The target is the lysozyme inhibitor LprI-like N-terminal domain-containing protein from Erwiniaceae.

Target sequence: MKLTALVLLSLTFPMIGLAAEPGEEIDQQLQACKLHANSTADNAQCYSSAIQQWDDELNKQYQLLLNAQPQSVRQKIIAAQRSWLHYRDSYNAAISAYYQQQQGTVWPLVAAESKLKVIRDKAIDLYKLRVSTDLAAEQE

Starting minibinder sequence: SKLTEADLREILEAVHKLREKGIWPNSYAKKFVKRKGVSARDLLSAAEDFVRDEGLEEYEDDALAIRSFADTQ

The two are predicted to dock like this:
Amino acid sequence: MKLTALVLLSLTFPMIGLAAEPGEEIDQQLQACKLHANSTADNAQCYSSAIQQWDDELNKQYQLLLNAQPQSVRQKIIAAQRSWLHYRDSYNAAISAYYQQQQGTVWPLVAAESKLKVIRDKAIDLYKLRVSTDLAAEQE
Amino acid sequence: SKLTEADLREILEAVHKLREKGIWPNSYAKKFVKRKGVSARDLLSAAEDFVRDEGLEEYEDDALAIRSFADTQ
């Protein structure tokens, strides 16, 4: 350990790219659904289905994160998730109001994509938080 | 309407309990509307009217969650 500071820095592993992110199959199914969609209504259903699947994935990742935590940490994660749920509901309302100013059938789809991204990003964020301390994820 | 006052109390209380646990209530809401044979929009309209008409300020955030559900169906 002759240059100990450099060795300590080399022991930290980046989280990025070590394990498959959750919901890749959901994203693939959304793209396949859109390729077969023949109308705006078909596309809207594709997004509705993907949002439902990401809702389920979000709750799964949230429960997985909580399962191994002591009560004091669990309470803080629950409090943060409650605040995020309120943010998401308010932001979804804002997204809807924002795009409702536009004329045309594409804008509800743009709104749906924005709402999907909010859920998807949170589910992935909770996964990354949970696995950030998992030595098994560092092995690929 | 197909939604009774008891139905509206049930869904608002269930959404409230789930949100207190940090759980996203949309899966419950989807099963609820299917079970009652109503649309998500019918649920939203009934829930907003019920909360407003009965002055149930403690359920305003739960009604907002129902709106978020209906807007993503």
């Amino acid at each position: 350990m002759k240059l100990t500071a450099l060795v300590l820095l080399s022991l930290t592993f980046p989280m990025i790219g070590l394990a498959a992110e959750p919901g890749e199959e959901i994203d693939q199914q959304l793209q396949a659904c859109k390729l077969h969609a023949n109308s705006t209504a078909d596309n809207a259903q594709c997004y509705s289905s993907a949002i439902q699947q990401w809702d389920d994935e979000l709750n799964k990742q949230y429960q997985l994160l909580l399962n191994a935590q002591p009560q004091s940490v669990r309470q803080k994660i629950i409090a943060a998730q409650r605040s995020w749920l309120h943010y998401r509901d308010s932001y979804n309302a804002a997204i809807s109001a924002y795009y409702q100013q536009q004329q045309g059938t594409v804008w509800p789809l743009v709104a749906a994509e924005s709402k999907l991204k909010v859920i998807r990003d949170k589910a992935i964020d909770l996964y990354k938080l949970r696995v950030s301390t998992d030595l098994a994820a560092e092995q690929e | 309407s197909k939604l009774t006052e008891a139905d509206l109390r049930e869904i608002l209380e269930a959404v409230h309990k789930l949100r207190e646990k940090g759980i996203w209530p949309n899966s419950y809401a989807k099963k609820f509307v299917k079970r009652k044979g109503v649309s998500a929009r019918d649920l939203l309209s009934a829930a907003e009217d019920f909360v407003r008409d009965e002055g149930l300020e403690e359920y305003e955030d739960d009604a907002l969650a129902i709106r978020s559900f209906a807007d993503t169906q």

All structures and binding effects described here are computational predictions rather than measurements.

## Variant 1: Thr72Asp

Thr72, in binder helix 4, rests against target Ile51 and shares a backbone hydrogen bond with Ser48. Grafting Thr72Asp onto the starting design leaves its predicted grip about the same. The aspartate keeps both contacts and adds a salt bridge to target Arg88, while binder Ser68 loses its packing against Asp89. Gain and loss may cancel, and the starting design remains the working design.

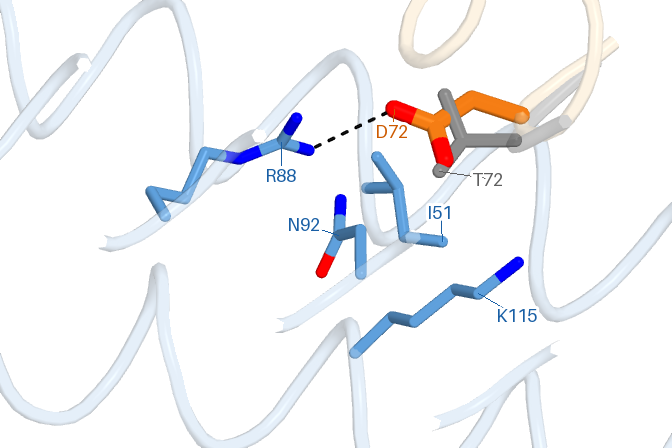
Thr72Asp near target Ile51, Arg88, Asn92 and Lys115, with the old side chain gray, the new one orange and target residues blue. Here and below, any dashes link polar atoms that lie close in one sampled model; only those that persist from model to model count as bonds in the text.

## Variant 2: Gly22Lys and Gln73Asp

Binder loop residue Gly22 grazes target Tyr62, Gln81, Arg82 and Leu85, while terminal Gln73 brushes Ser48. Once Gly22Lys and Gln73Asp are made, the binder is predicted to grip far more loosely. No reliable bound arrangement emerges. Lysine may be too large for the space glycine occupies, but the pair does not isolate the cause. Both are discarded.

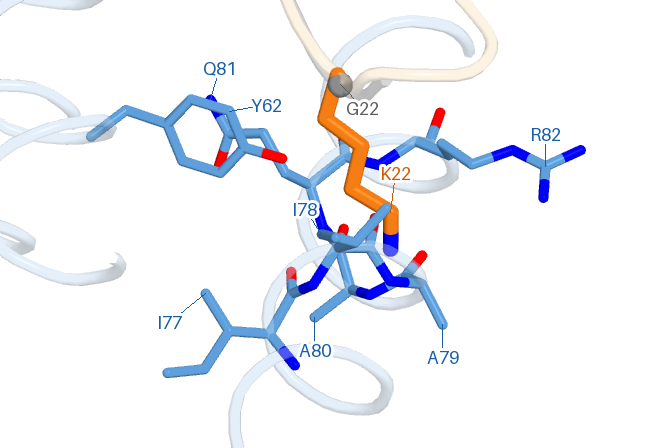
Gly22Lys laid onto the earlier design's pose, near target Tyr62, Ile78, Gln81 and Arg82.

## Variant 3: Gly22Arg

The same lightly touching glycine now changes alone. Against the target, Gly22Arg makes for a far worse predicted binder, again with no dependable placement. Glycine has no side chain and allows unusual backbone angles, so the loop may need either its small size or its flexibility. Gly22 stays.

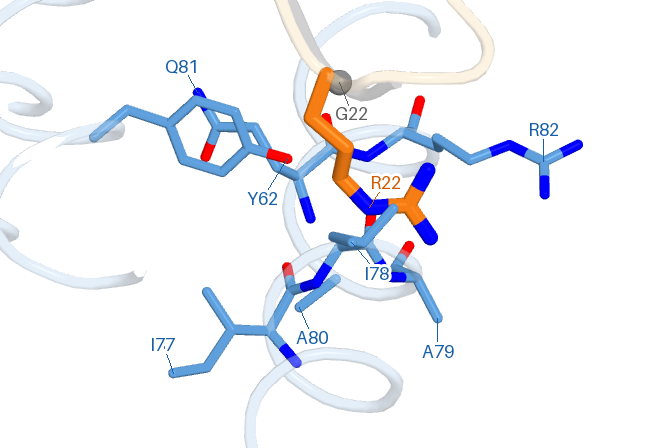
Gly22Arg laid onto the earlier design's pose, near target Tyr62, Ile78, Gln81 and Arg82.

## Variant 4: Ser27Arg and Asp71Asn

Ser27, in binder helix 2, hydrogen-bonds to target Asp56, and Asp71, in helix 4, has a backbone hydrogen bond with Lys115. In the model, Ser27Arg with Asp71Asn seems to hurt binding. Arg27 forms a salt bridge with Asp56 and lies against Gln52, and Asn71 keeps the backbone bond. However, binder Trp24 loses its backbone bond with target Asn59, suggesting a disturbed loop. Neither substitution can be singled out, and neither is kept.

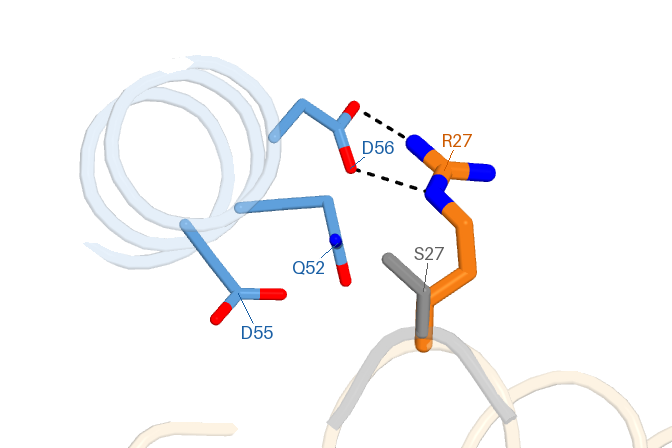
Ser27Arg beside target Gln52, Asp55 and Asp56.

## Variant 5: Lys21Asn and Lys30His

Lys21, in binder helix 1, has a backbone hydrogen bond with target Tyr62, and Lys30, in helix 2, skims Gln52. Together, Lys21Asn and Lys30His are expected to leave binding about as it is. The Tyr62 bond persists, His30 settles against Gln52, and binder Arg19 gains a salt bridge to target Asp89. These additions bring no net advantage, so the working design stands.

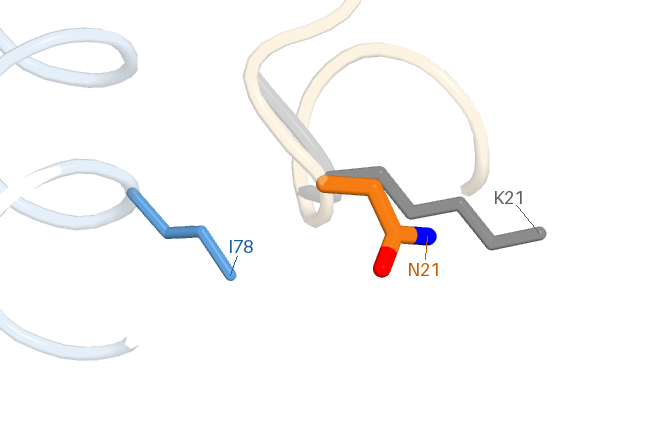
Lys21Asn near target Ile78.

## Variant 6: Trp24Asp

Binder loop residue Trp24 lies against target Asp55, Leu85 and Arg88 and has a backbone hydrogen bond with Asn59. The Trp24Asp change seems to help greatly in the prediction. Aspartate keeps the Asn59 bond, nestles against Asp55, Leu58 and Leu85, and forms a salt bridge with Arg88. A compact polar partner for the arginine probably suits this site better than a bulky ring, even with the like charge of Asp55 nearby. This variant becomes the working design.

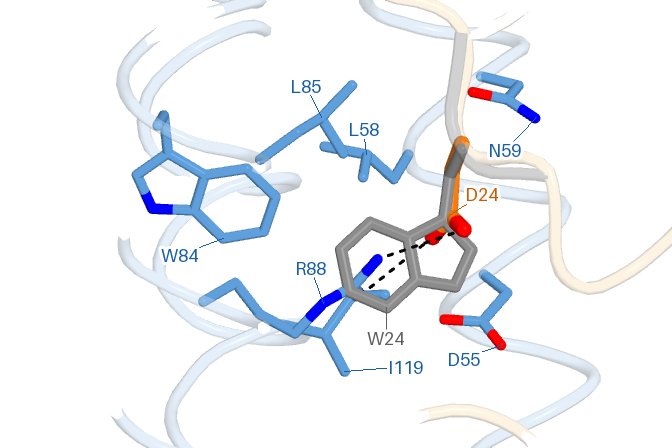
Trp24Asp among target Asp55, Leu58, Asn59, Leu85 and Arg88.

## Variant 7: Asn26Asp

Asn26, in binder helix 2, touches and hydrogen-bonds to target Asp55. Grafting Asn26Asp onto the working design leaves its modelled grip essentially unchanged. Those contacts give way to a close approach of like charges. Meanwhile binder Ser27 gains a hydrogen bond to Asp55 and binder Arg19 a salt bridge to Asp89, perhaps compensating. Asn26 is retained.

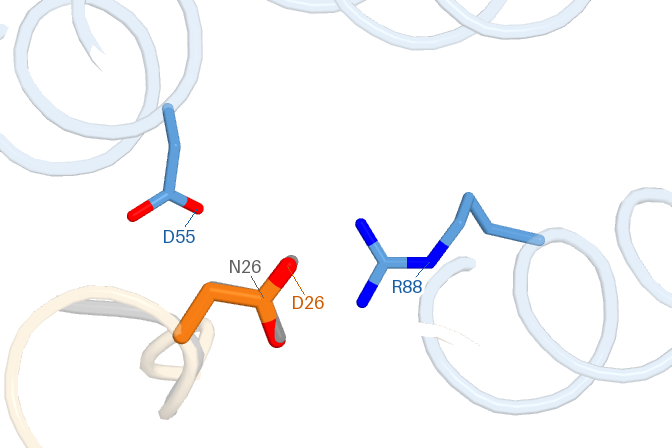
Asn26Asp near target Asp55 and Arg88.

## Variant 8: Gly22Ser and Asp24His

Binder Gly22 sits lightly against the target near Tyr62 and Leu85, and Asp24 pairs with Arg88. With Gly22Ser and Asp24His in place, the predicted grip is far looser, and the complex cannot be modelled with confidence. The earlier glycine replacements make position 22 a suspect, but histidine also removes the charge that pairs with Arg88. Both substitutions are dropped.

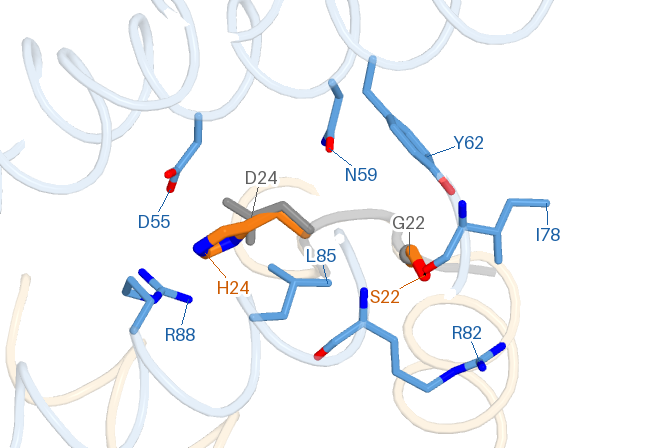
Gly22Ser and Asp24His near target Asp55, Asn59, Tyr62, Arg82, Leu85 and Arg88.

## Variant 9: Lys21Asn

Binder Lys21, with its backbone bond to target Tyr62, is now replaced alone. Lys21Asn makes for a better predicted binder and enters the working design. Asparagine keeps the same bond, so the contacts do not explain the gain. The neutral result in variant 5 came with His30 and Trp24 present, which suggests that the benefit depends on context.

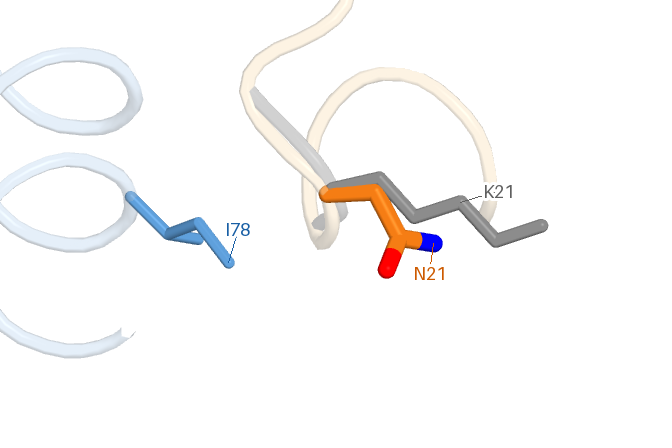
Lys21Asn beside target Ile78.

## Variant 10: Asn21Glu and Asp24Tyr

Binder Asn21 holds the backbone bond with target Tyr62, and Asp24 the salt bridge with Arg88. The combination of Asn21Glu and Asp24Tyr appears to hurt predicted binding. Glu21 preserves its bond. Tyr24 keeps the Asn59 bond, lies against Asp55, Leu85 and Arg88, and hydrogen-bonds to Asp89, but the salt bridge disappears, as does binder Ser27's bond to Asp56. This fits a site that disfavors large rings, although Glu21 may contribute. Neither is carried forward.

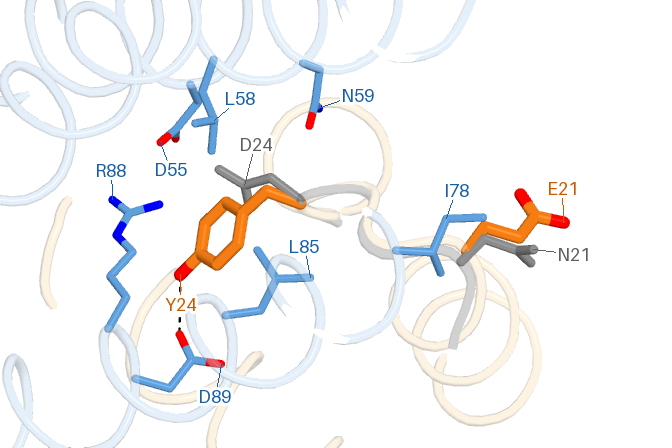
Asn21Glu and Asp24Tyr near target Asp55, Asn59, Ile78, Leu85, Arg88 and Asp89.

## Variant 11: Ala65Arg

Ala65, in binder helix 4, makes only glancing contact with target Asp89. Ala65Arg is expected to weaken binding greatly. Arginine forms a salt bridge with Asp89 but also approaches the positive Arg88. Along the same binder helix, Leu64 loses contact with Asp89, Ser68 its hydrogen bond to Asn92, and Thr72 its contact with Lys115. The long side chain probably pushes the helix out of position, and Ala65 stays.

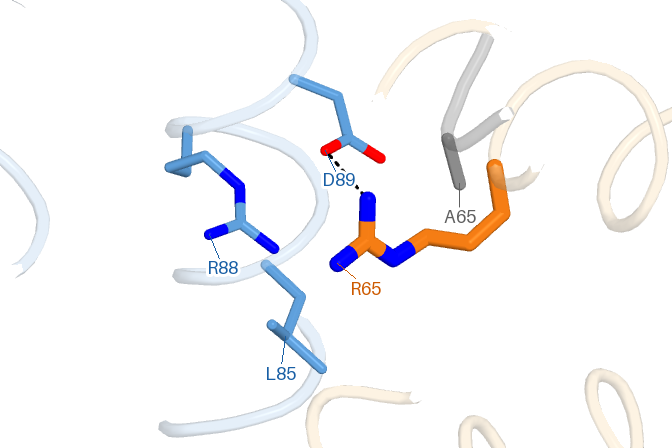
Ala65Arg near target Leu85, Arg88 and Asp89.

## Variant 12: Asp24Glu and Asp61Asn

Binder Asp24 pairs with target Arg88, while Asp61, in helix 4, just reaches His86. The double change, Asp24Glu and Asp61Asn, seems to hurt in the model. Glu24 keeps the salt bridge and also leans on Arg88, and Asn61 brushes His86 and Asp89. Binder Arg19 gains a salt bridge to Asp89, while binder Asn26 loses its packing against Asp55. These shifts offer no clear explanation, and the pair is set aside.

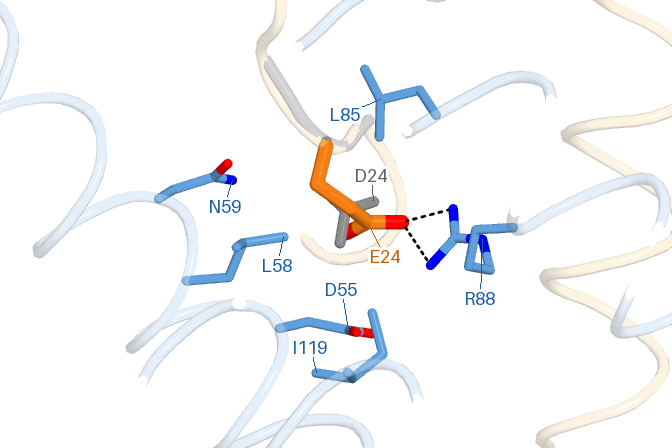
Asp24Glu among target Asp55, Leu58, Asn59, Leu85 and Arg88.

## Variant 13: Asp24Glu

The binder's partner for target Arg88 is now lengthened alone. Grafting Asp24Glu onto the working design leaves its predicted grip about the same. The salt bridge and Asn59 bond survive, though binder Ser27 loses its bond to Asp56. Either acid apparently fits, so the previous loss likely involves Asn61 or the combination. Asp24 remains.

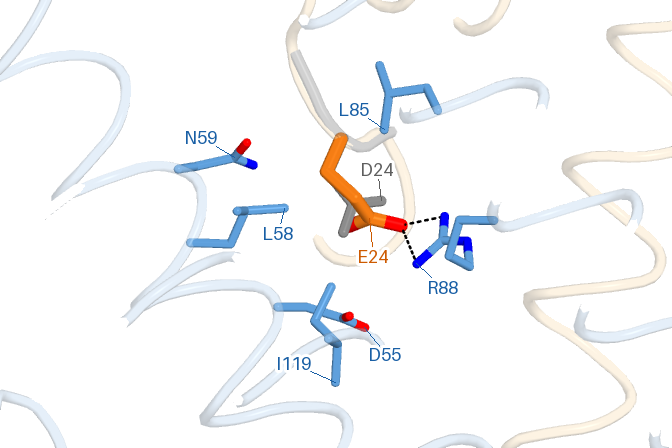
Asp24Glu alone, near target Asp55, Leu58, Leu85 and Arg88.

## Variant 14: Asp24Ser and Asp71Glu

Binder Asp24 pairs with target Arg88 but sits close to the negative Asp55. In the working design, Asp71 only grazes target Ser96 and Lys115. Once Asp24Ser and Asp71Glu are made, the binder is predicted to grip more tightly, and both join the working design.

Ser24 hydrogen-bonds to Asp55 and Arg88 and keeps the Asn59 bond. A hydroxyl can both donate and accept hydrogen bonds, which suits these oppositely charged neighbors. The longer Glu71 reaches Ser96 with a hydrogen bond and Lys115 with a salt bridge, and binder Ser27 gains a bond to Gln52. Either substitution, or both, could account for the improvement.

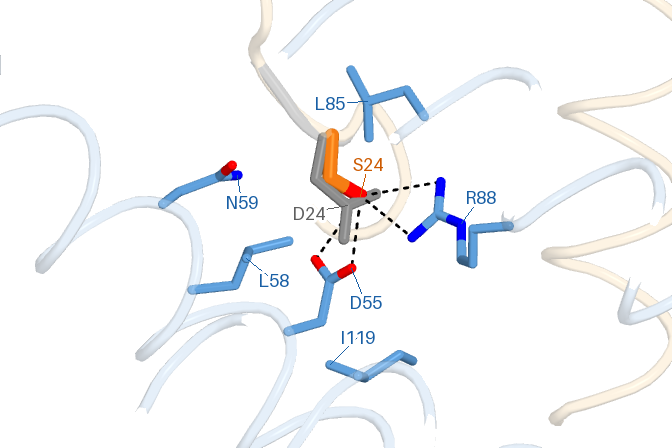
Asp24Ser among target Asp55, Leu58, Asn59, Leu85 and Arg88.

## Variant 15: Glu20Asp and Glu71Gly

Glu20, in binder helix 1, has a backbone hydrogen bond with target Arg82, while Glu71 engages Ser96 and Lys115. Glu20Asp with Glu71Gly makes for an essentially unchanged predicted binder. Asp20 forms a salt bridge with Arg82. Gly71 has only a backbone bond with Lys115, and binder Thr72 loses contact with that lysine. The new bridge may offset the lost one, or Glu71 may matter little. The working design stands.

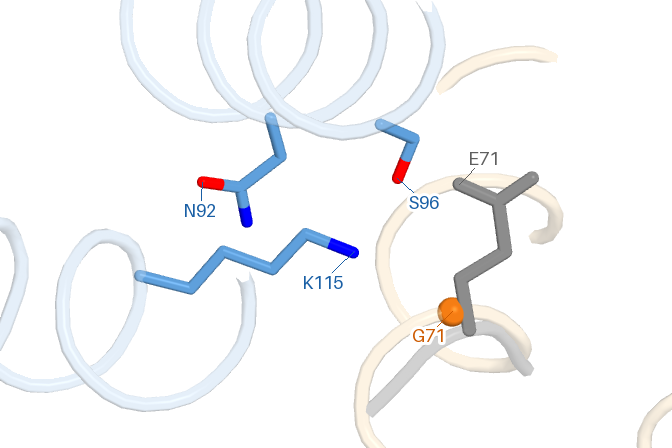
Glu71Gly near target Asn92, Ser96 and Lys115.

## Variant 16: Gly22Asn

Binder Gly22 still lies lightly against target Tyr62, Gln81, Arg82 and Leu85. In the prediction, Gly22Asn seems to hurt binding severely, leaving no trustworthy bound structure. Asparagine is uncharged and tolerates many of glycine's unusual backbone angles, so lack of room is a plausible cause common to all the replacements here. Glycine is kept.

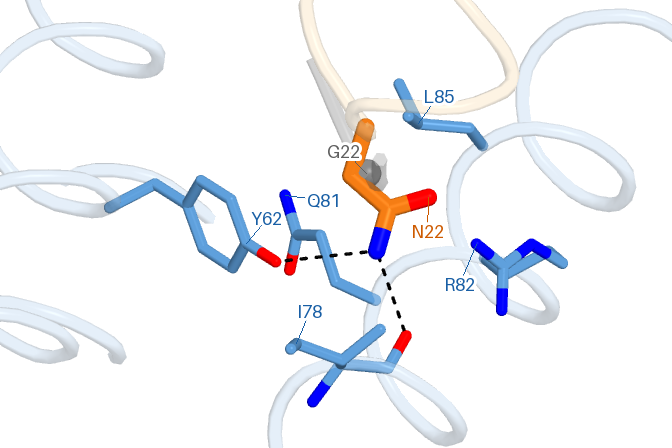
Gly22Asn near target Tyr62, Ile78, Gln81, Arg82 and Leu85.

## Variant 17: Asn26Trp and Tyr59Phe

Binder Asn26 rests against target Asp55, whereas loop residue Tyr59 has no persistent contact with the target. Asn26Trp and Tyr59Phe are expected to leave binding much as it is. Trp26 spreads across Ile51, Asp55, Arg88 and Ile119, and Phe59 still makes no lasting contact. Covering charged groups with a ring may cost as much as the hydrophobic contact gains. Neither is adopted.

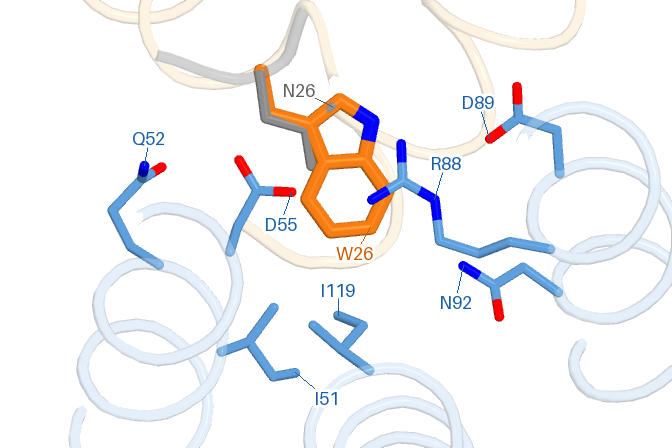
Asn26Trp near target Ile51, Asp55, Arg88 and Ile119.

## Variant 18: Asp61Asn

Binder Asp61 makes only faint contact with target His86. The Asp61Asn change seems to do little to predicted binding. Asparagine touches His86 just as faintly, as befits a peripheral position, and is not kept. Each half of variant 12 is thus neutral alone, though this one is tested in a later design, so that loss remains unexplained.

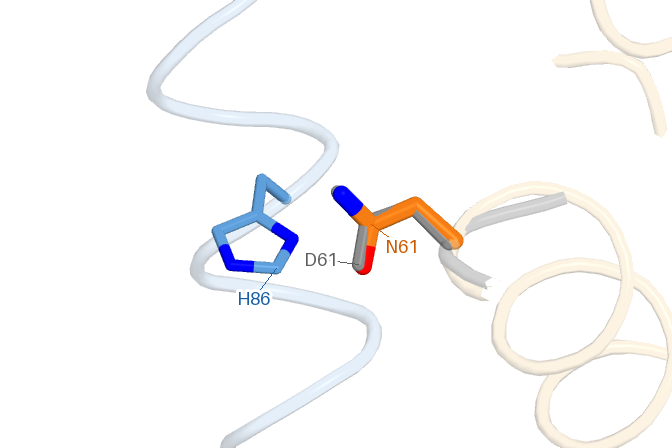
Asp61Asn beside target His86.

## What the target wants from a binder

The best design is variant 14, which differs from the start by Lys21Asn, Trp24Ser and Asp71Glu. It is predicted to bind far better than the starting design, and its interface is modelled with confidence.

Final sequence: SKLTEADLREILEAVHKLRENGISPNSYAKKFVKRKGVSARDLLSAAEDFVRDEGLEEYEDDALAIRSFAETQ

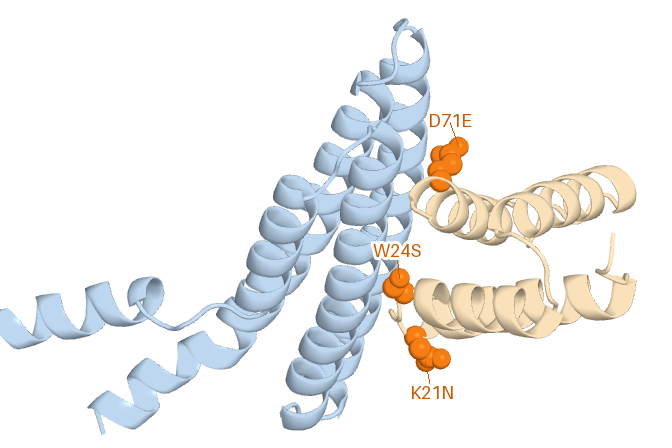
The final complex, with the target pale blue, the binder pale orange and side chains that differ from the start as orange spheres.

The predictions favor a close-fitting, largely polar surface against the target's helices. Binder positions 20 to 24 follow target Arg82, Tyr62 and Asn59 through backbone hydrogen bonds, with Ile23 against Tyr62. Asparagine is favored at 21 and glycine at 22. Position 24 does best with a compact polar side chain that engages target Arg88, either an acid or a serine that also bonds to Asp55.

In binder helix 2, Ser27 bonds to target Gln52 and Asp56, Lys30 rests on Gln52, and position 26 tolerates varied side chains beside Asp55. In helix 4, Leu64 and Ser68 meet target Asp89, Ser68 also bonds to Asn92, and Thr72 contacts Ser48, Ile51 and Lys115. Glutamate at 71 reaches Ser96 and Lys115, although its individual benefit is unproven.

The predictions argue against any side chain at binder position 22, large aromatic rings at 24, and arginine in place of the small Ala65. They also caution against adding a salt bridge at the expense of neighboring contacts, as happens in the variants carrying Arg27 or Arg65.